Biochemist: The target is the small ribosomal subunit protein uS11 from a candidate-phylum bacterium, and the binder is a 65-residue miniprotein. All structures and binding effects discussed here come from computation; none has been measured.

Target sequence: MAETSKKTISKKKKSNYKRSTRTVTKGRLYVSATFNNTLVSISDEKGNVLCWESTGGSGFSGSRKSTPYAATITVENAINKAKNNYGMNQMEVYLKGPGPGRDVALRVLRAQGIRVTLIADLTPVPHNGTRPRKARN

Starting binder, the first template: QEFIINGDYKLTLDIDYKGDFVTITVYLPGGEKLILILRRESADETFERYYDFIIDYAEYYLEEQ

Biochemist: The first variant is L34V/Y57P. Binder L34, on strand 4, packs against target V116, T117 and I119. Binder Y57, on helix 1, packs on target V116, and its side chain hydrogen-bonds to that residue's backbone. What happens when both change?

Structural biologist: The pair is disfavored by the calculation, so the template stays as it is. V34 makes only slight contact with target V116, T117 and L118, and P57 has no lasting contact with the target. Binder R39 does pick up packing on target T123 and V125, which evidently isn't enough. A likely contributor is proline, which generally fits poorly within a helix, but the two mutations aren't separated.

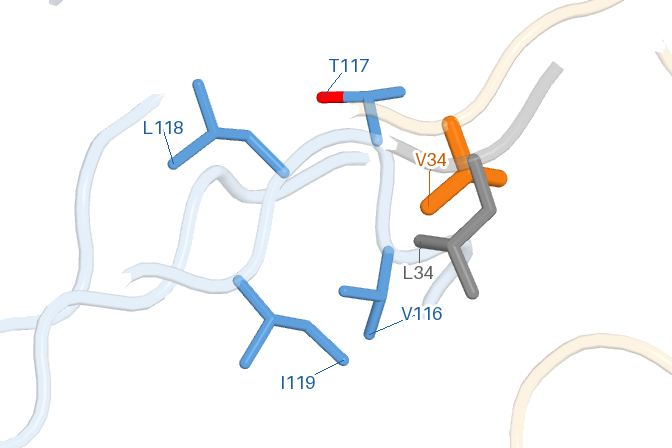
Close-up of L34V on the binder, with the old side chain in gray, the new one in orange and target residues V116, T117, L118 and I119 in blue. In every panel, a dashed line is a polar contact in that particular model; some don't hold up in repeat predictions, and the text doesn't count them.

Biochemist: Position 57 again, now alone: Y57D. The template still has the tyrosine, packed on target V116 and bonded to its backbone. What does an aspartate do there?

Structural biologist: Y57D is predicted to stabilize the complex, and it becomes the template. The contacts with V116 disappear, and D57 forms a salt bridge with target R110 instead. Binder F53, nearby on the helix, now packs on R110 too. The likely reason is charge: an acid suits a spot beside an arginine.

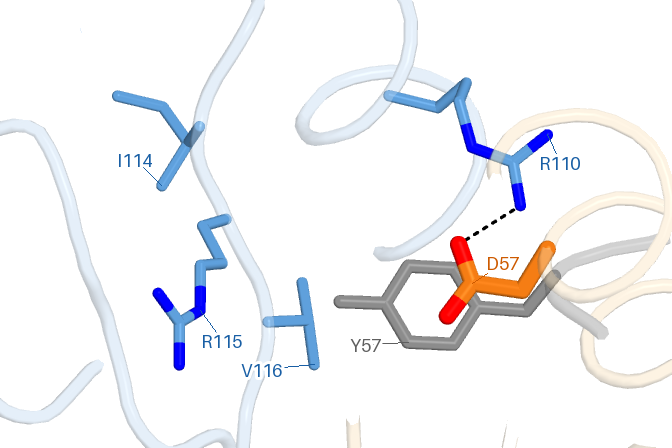
Close-up of Y57D on the binder, with target residues R110, I114, R115 and V116.

Biochemist: Next is Y50E, also a single mutation on helix 1. Binder Y50 packs among target L95, L106, I119 and D121, and hydrogen-bonds to D121. How does glutamate fare?

Structural biologist: The calculation disfavors it strongly, and the template is kept. The model no longer settles on a trustworthy placement of the binder, so there are no new contacts to interpret. Presumably a negative charge is a poor substitute for an aromatic ring among leucines and an isoleucine, particularly with the acidic D121 close by.

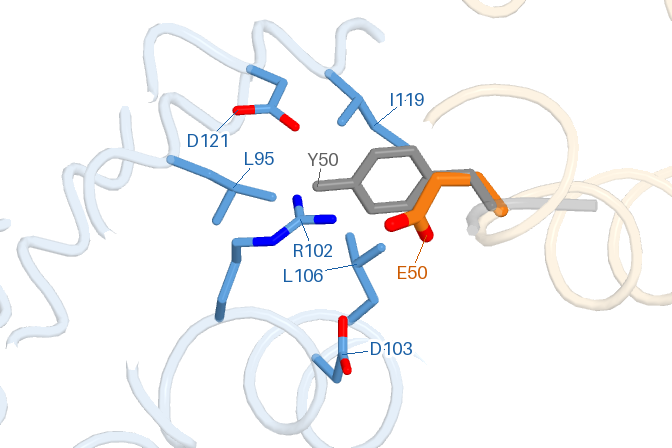
Close-up of Y50E on the binder, with target residues L95, R102, D103, L106, I119 and D121.

Biochemist: Now four mutations around strand 4: I35L/I37Q/R39N/E41S. Binder I35 packs on target L118 and pairs through its backbone with T117 and I119. I37 packs on L118 and A120 and pairs with I119 and D121. The R39 side chain hydrogen-bonds to the backbone of T123, and E41, in the following loop, just grazes V125.

Structural biologist: Together they are predicted to destabilize the complex, and the template is unchanged. Yet most contacts survive. L35 and Q37 keep their packing and backbone pairing, and N39 still bonds to the T123 backbone while also packing on L122. Only S41 loses its faint touch. One possible cost is polar glutamine facing the nonpolar L118 and A120, but the contacts don't settle which mutation matters.

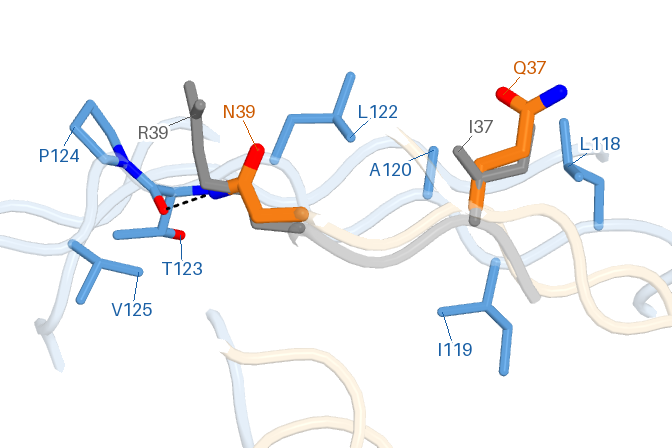
Close-up of I37Q and R39N on the binder, with target residues L118, I119, A120, L122, T123, P124 and V125.

Biochemist: The next variant is S42N/D56E. Binder S42 sits in the loop before helix 1 and lightly touches target V125. D56, on the helix, has only a marginal contact with target R110.

Structural biologist: This one is favored, and both mutations enter the template. N42 touches V125 as lightly as serine did, whereas E56 now forms a salt bridge with R110. Binder R49 gives up its packing on target R102. Glutamate carries the same charge as aspartate on a longer side chain, which may help it engage R110, though the pair was tested only together.

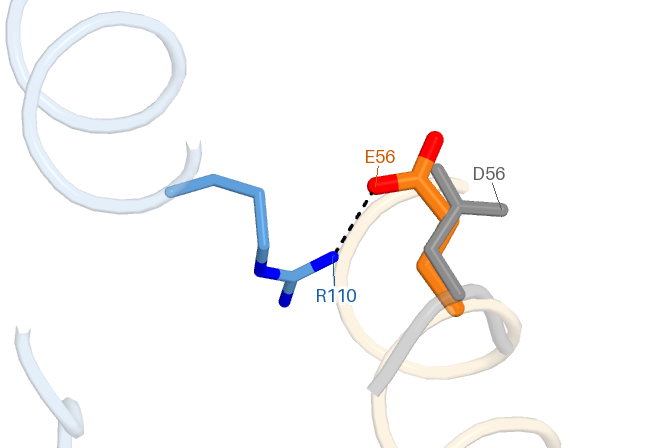
Close-up of D56E on the binder, with target residue R110.

Biochemist: E32Q/L34F/I37Q/R49E changes three strand positions and one on the helix. Binder E32 forms a salt bridge with target R115. L34 packs across V116, T117, L118 and I119, and I37 covers L118 and A120 while its backbone pairs with I119 and D121. R49 pairs with target D103, despite having the like-charged R102 nearby.

Structural biologist: The combination is strongly disfavored, so none of it is carried forward. The predicted binding arrangement is no longer reliable, and no replacement contacts can be read from it. R49E probably hurts by setting an acid near the acidic D103, but the other three changes could contribute as well.

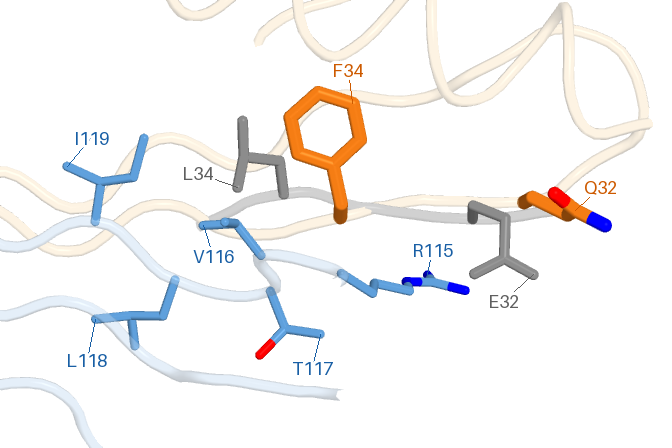
Close-up of L34F and E32Q on the binder, laid onto the earlier design's pose, with target residues R115, V116, T117, L118 and I119.

Biochemist: L38H is a single mutation on strand 4. Binder L38 has little to do with the target, just a light touch on D121. Does histidine matter there?

Structural biologist: It matters a great deal in the prediction: the variant is strongly disfavored, and leucine stays in the template. H38 makes the same light touch on D121, so the target contacts don't explain the drop. Histidine is more polar than leucine, and perhaps the binder's own packing suffers, but that is a guess.

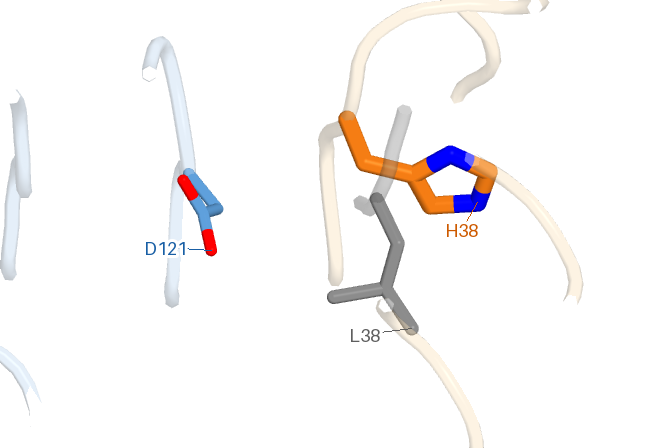
Close-up of L38H on the binder, with target residue D121.

Biochemist: I37T/R49E/Y50R/D57E is next. In the template, binder I37 packs on target L118 and A120 and pairs with I119 and D121. R49 bridges to D103, and D57 to R110. Y50 sits among L95, L106 and I119, with its hydrogen bond to D121.

Structural biologist: The set is predicted to destabilize the complex severely, and the template stands. Again the modelled interface can't be trusted, so the new side chains have no dependable contacts. Y50R is a plausible contributor, since it puts a charged side chain where an aromatic ring met nonpolar residues. The result can't be pinned on it alone.

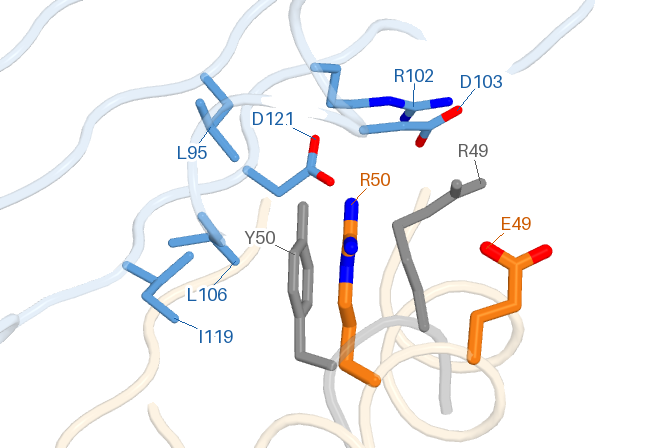
Close-up of Y50R and R49E on the binder, laid onto the earlier design's pose, with target residues L95, R102, D103, L106, I119 and D121.

Biochemist: Consider Y9L/Y27H/I35T/D44V. Binder Y9 and Y27, on strands 2 and 3, and D44, on helix 1, have no lasting contact with the target. I35 is the exception, with its packing on L118 and its backbone pairing to T117 and I119.

Structural biologist: The calculation is essentially neutral on this one, and the template isn't replaced. The three remote positions still don't meet the target, and T35 preserves both the packing and the pairing. The backbone contacts don't depend on which side chain is present, which may be why threonine is tolerated here.

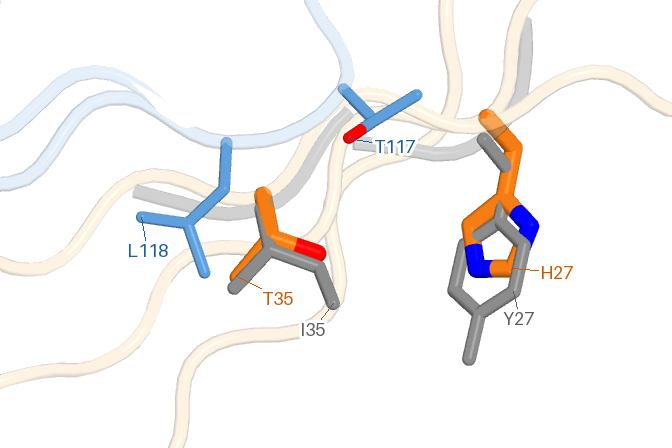
Close-up of I35T and Y27H on the binder, with target residues T117 and L118.

Biochemist: Y17L/Y50F takes the hydroxyl group off two tyrosines. Binder Y17, on strand 2, doesn't contact the target. Y50 packs on L95, L106, I119 and D121, and hydrogen-bonds to D121.

Structural biologist: This variant is disfavored, and both tyrosines remain. F50 keeps all of the packing but loses the hydrogen bond to D121. Elsewhere, the backbone of binder F53 gains a hydrogen bond to target R110, while R39 stops packing on P124. The missing hydroxyl at position 50 is the likeliest cause, although Y17L came along with it.

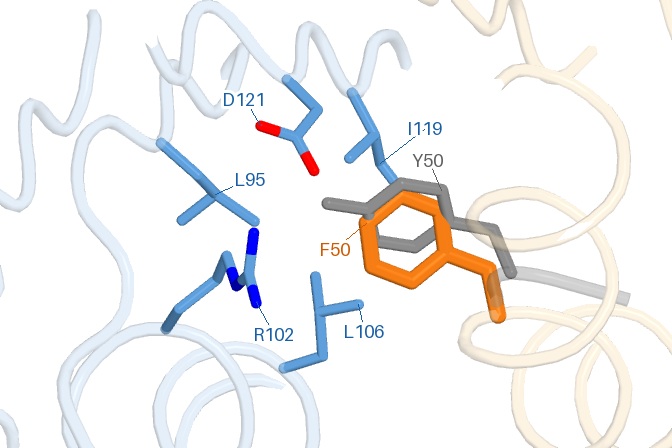
Close-up of Y50F on the binder, with target residues L95, R102, L106, I119 and D121.

Biochemist: What about D44E/F53E, both on helix 1? Binder D44 has no steady partner on the target. F53 packs against L106, R110, V116 and I119.

Structural biologist: The pair is strongly disfavored, and the template keeps its phenylalanine. E53 isn't idle. It forms salt bridges with target R107 and R110, its backbone hydrogen-bonds to R110, and it still packs on L106. What it lacks is the packing on V116 and I119. The inference is that new charge pairs don't repay the loss of a large nonpolar ring here. E44 has no target contact, so it offers no explanation.

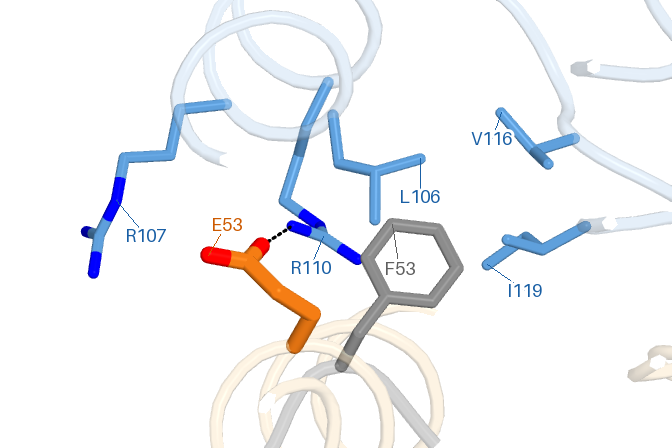
Close-up of F53E on the binder, with target residues L106, R107, R110, V116 and I119.

Biochemist: E32M/R49V removes two charges. In the template, binder E32 forms a salt bridge with target R115, and R49 forms one with D103.

Structural biologist: The calculation disfavors the exchange, and the template is retained. M32 only skims R115, and V49 has no lasting contact. Binder R39 packs on L122 but loses its side-chain hydrogen bond to the backbone of T123. Two uncharged side chains can't replace two salt bridges, which probably accounts for much of the result.

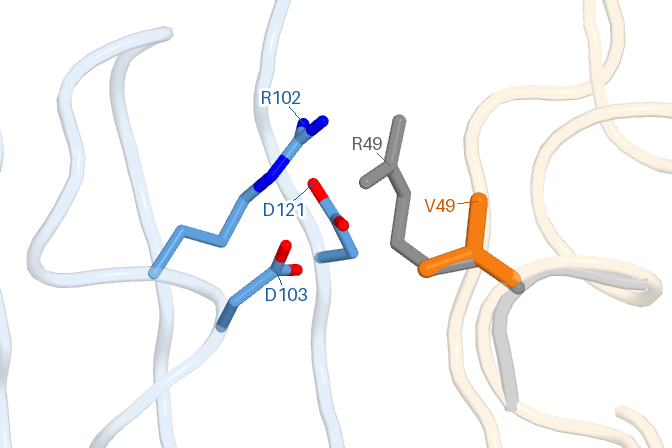
Close-up of R49V on the binder, with target residues R102, D103 and D121.

Biochemist: R49N/E56D keeps position 49 polar. Binder R49 still pairs with target D103, and E56 with R110.

Structural biologist: It too is predicted to destabilize the complex, and it isn't adopted. N49 finds no steady partner, whereas D56 both packs on R110 and keeps a salt bridge to it. R39 again loses its bond to the T123 backbone. The missing charge at position 49 looks the more likely cost, because the contact at 56 survives.

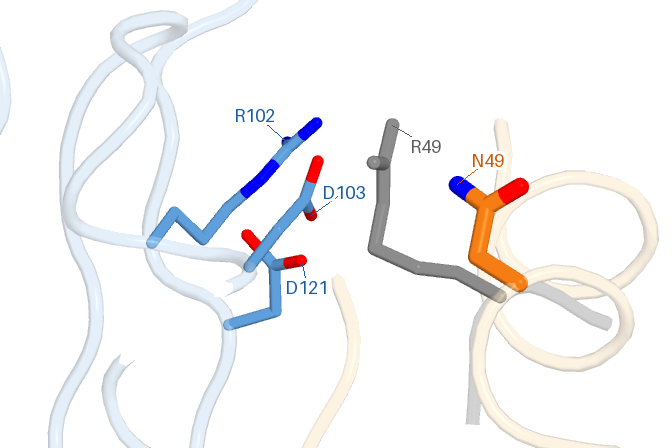
Close-up of R49N on the binder, with target residues R102, D103 and D121.

Biochemist: Another foursome: F21W/E32F/Y60E/Y61L. Binder F21, on strand 3, packs on target L122. E32 has its salt bridge with R115. Near the end of helix 1, Y60 touches nothing on the target, while Y61 packs on R115 and hydrogen-bonds to it.

Structural biologist: The combination is favored, and all four enter the template. W21 packs on L122 as before, and F32 and L61 both lie against R115. E60 reaches R110 with a new salt bridge, and the existing D57 now forms one with R115. R39 also gains packing on T123. An added acid near R110 makes chemical sense, but no single mutation earns the credit.

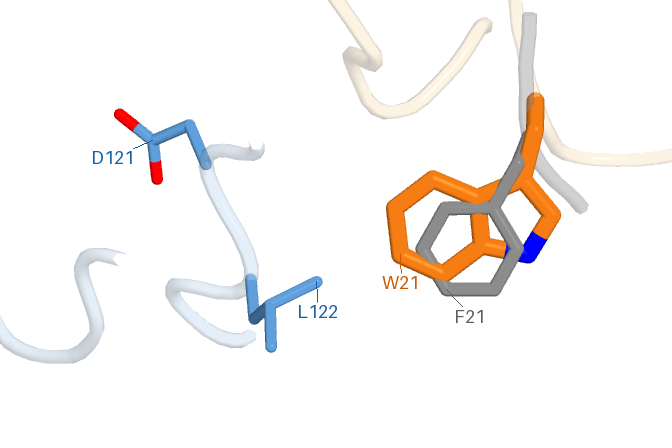
Close-up of F21W on the binder, with target residues D121 and L122.

Biochemist: A43L/E64Q lies away from the contacts. Neither binder residue, one at each end of helix 1, has a lasting contact with the target.

Structural biologist: Even so, it is predicted to stabilize the complex, and it becomes the template. L43 and Q64 still have no steady target contacts. The shifts are elsewhere: binder R49 moves its salt bridge from D103 to D121, the F53 backbone hydrogen-bonds to R110, and D57 packs on R110. How the two mutations would bring this about isn't clear from the contacts.

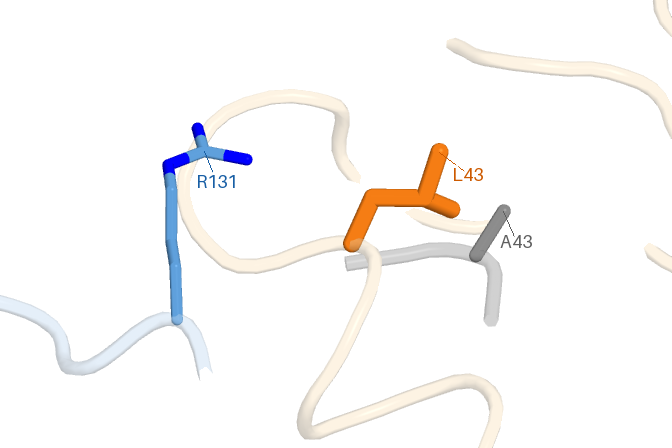
Close-up of A43L on the binder, with target residue R131.

Biochemist: L38W/E45S returns to strand 4. Binder L38 still has its light touch on target D121, and E45, on helix 1, has no steady contact.

Structural biologist: The variant is strongly disfavored, and the template holds. W38 touches D121 no more than leucine did, and S45 meets nothing. The neighbors change, though: I37 loses its packing on L118, and R39 loses its side-chain hydrogen bonds to the backbones of L122 and T123. Tryptophan's bulk may disturb the strand, though E45S was changed at the same time.

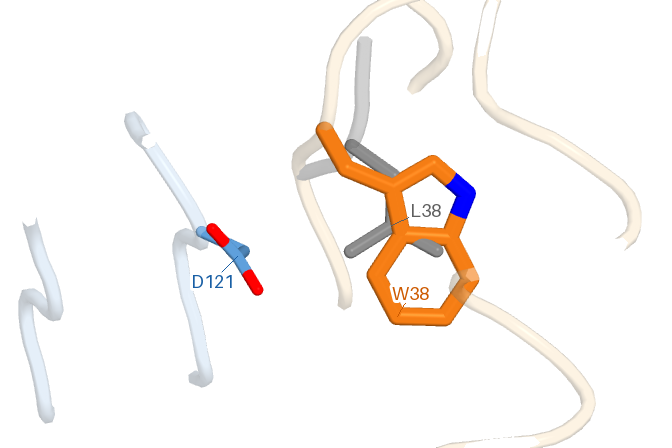
Close-up of L38W on the binder, with target residue D121.

Biochemist: Then I35D/L36F/N42T/F53L. Binder I35 packs on L118 and pairs with T117 and I119, L36 packs on I119, and N42 brushes V125. F53 packs on L106, R110, V116 and I119, and its backbone bonds to R110.

Structural biologist: These are predicted to destabilize the complex strongly, and none is kept. D35 and F36 retain the listed contacts of the residues they replace, and T42 loses its faint one. L53 only lightly touches L106, R110 and I119. R49 also loses its salt bridge with D121, and Y50 its packing on L95. Leucine is smaller than phenylalanine and has no ring, so it probably fills the site less well, but an acid facing L118 could hurt too.

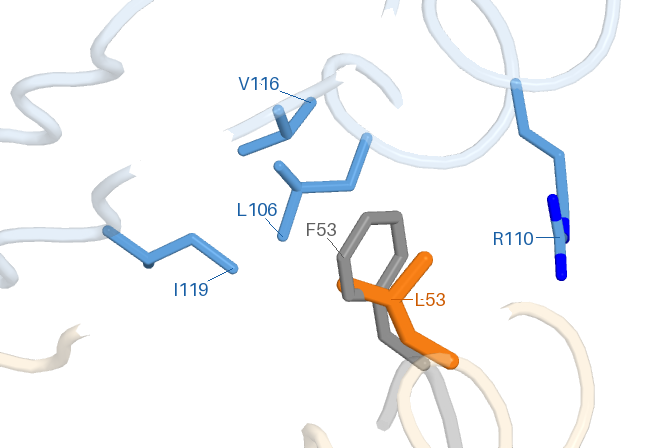
Close-up of F53L on the binder, with target residues L106, R110, V116 and I119.

Biochemist: L38I/R39E/E41S/N42D covers the end of strand 4 and the loop. The binder R39 side chain hydrogen-bonds to the backbones of L122 and T123 and packs on V125. E41 packs on V125 as well, N42 barely meets it, and L38 grazes D121.

Structural biologist: The group is strongly disfavored, leaving the template unchanged. The computed complex loses its well-defined arrangement, so any contacts drawn for the new residues are unreliable. R39E is a reasonable suspect, as it swaps a long basic side chain for a shorter acidic one, but the variant doesn't isolate it.

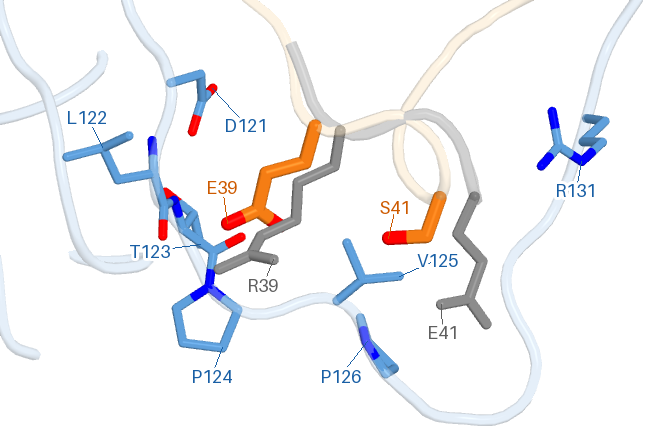
Close-up of R39E and E41S on the binder, laid onto the earlier design's pose, with target residues D121, L122, T123, P124, V125, P126 and R131.

Biochemist: Finally, W21F/E56D/D57Y/L61Y restores four starting residues. In the template, binder W21 packs on L122 and L61 on R115. E56 packs on R110 and forms a salt bridge with it, while D57 does the same and also pairs with R115.

Structural biologist: The reversal is disfavored, so the template remains. F21 still packs on L122, and D56 keeps its salt bridge. Y57 packs on R110 and its side chain bonds to the V116 backbone, but Y61 only skims R115, and the F53 backbone loses its bond to R110. Tyrosine at 57 has no negative charge to offer the two arginines, a likely part of the cost.

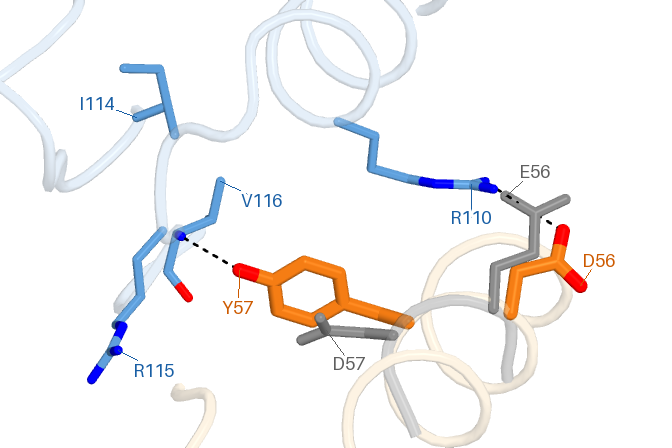
Close-up of D57Y and E56D on the binder, with target residues R110, I114, R115 and V116.

Biochemist: Which design is the overall best, then, and how does it compare with the start?

Structural biologist: It is the template formed when A43L/E64Q was adopted. It carries F21W/E32F/S42N/A43L/D56E/Y57D/Y60E/Y61L/E64Q, and it is predicted to bind far better than the starting design, with a confidently modelled interface.

Final binder sequence: QEFIINGDYKLTLDIDYKGDWVTITVYLPGGFKLILILRRENLDETFERYYDFIIEDAEELLEQQ

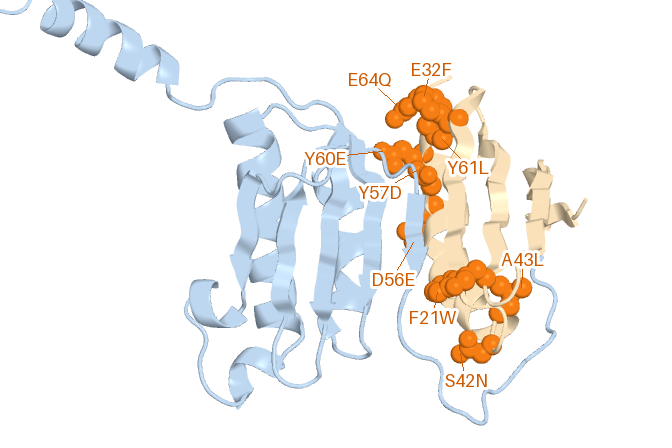
The whole final complex, with the target in pale blue, the binder in pale orange and the side chains that differ from the start as orange spheres.

Biochemist: What does this target want from a binder?

Structural biologist: The predictions favor a nonpolar patch edged with acids. On the helix, the clearest requirement is at position 50: an aromatic ring for target L95, L106 and I119, preferably tyrosine, whose hydroxyl group can reach D121. Glutamate there fails on its own. Position 53 appears to want phenylalanine against L106, V116 and I119. Glutamate and leucine both do badly there, though always in company.

Acids suit the side facing target R110 and R115. Aspartate at 57 is the best-supported choice, since it helps as a single mutation. Acids at 56 and 60 appear in favored combinations, and at 56 either acid can pair with R110. Position 49 favors arginine, which can pair with D103 or D121. Glutamate, valine and asparagine all appear there in disfavored variants, but never alone.

Biochemist: And the strand?

Structural biologist: Strand 4 pairs with the target through its backbone at 35 and 37, while nonpolar side chains at 34 to 37 cover V116 to A120. Position 35 may be forgiving, since threonine there came with no net change. Polar replacements at 37 appear only in losing sets, so isoleucine is the safer choice. Leucine at 38 is worth keeping even though it scarcely meets the target: histidine alone is strongly disfavored. Arginine at 39 looks useful for reaching the backbones of L122 and T123. Beside R115, nonpolar side chains at 32 and 61 belong to a favored group, but their separate effects are unknown.

So the predictions advise against placing charge in the nonpolar patch, removing the acids near R110, or putting an acid at 49. They also caution against judging a position by its target contacts alone, as 38 and the A43L/E64Q pair both show.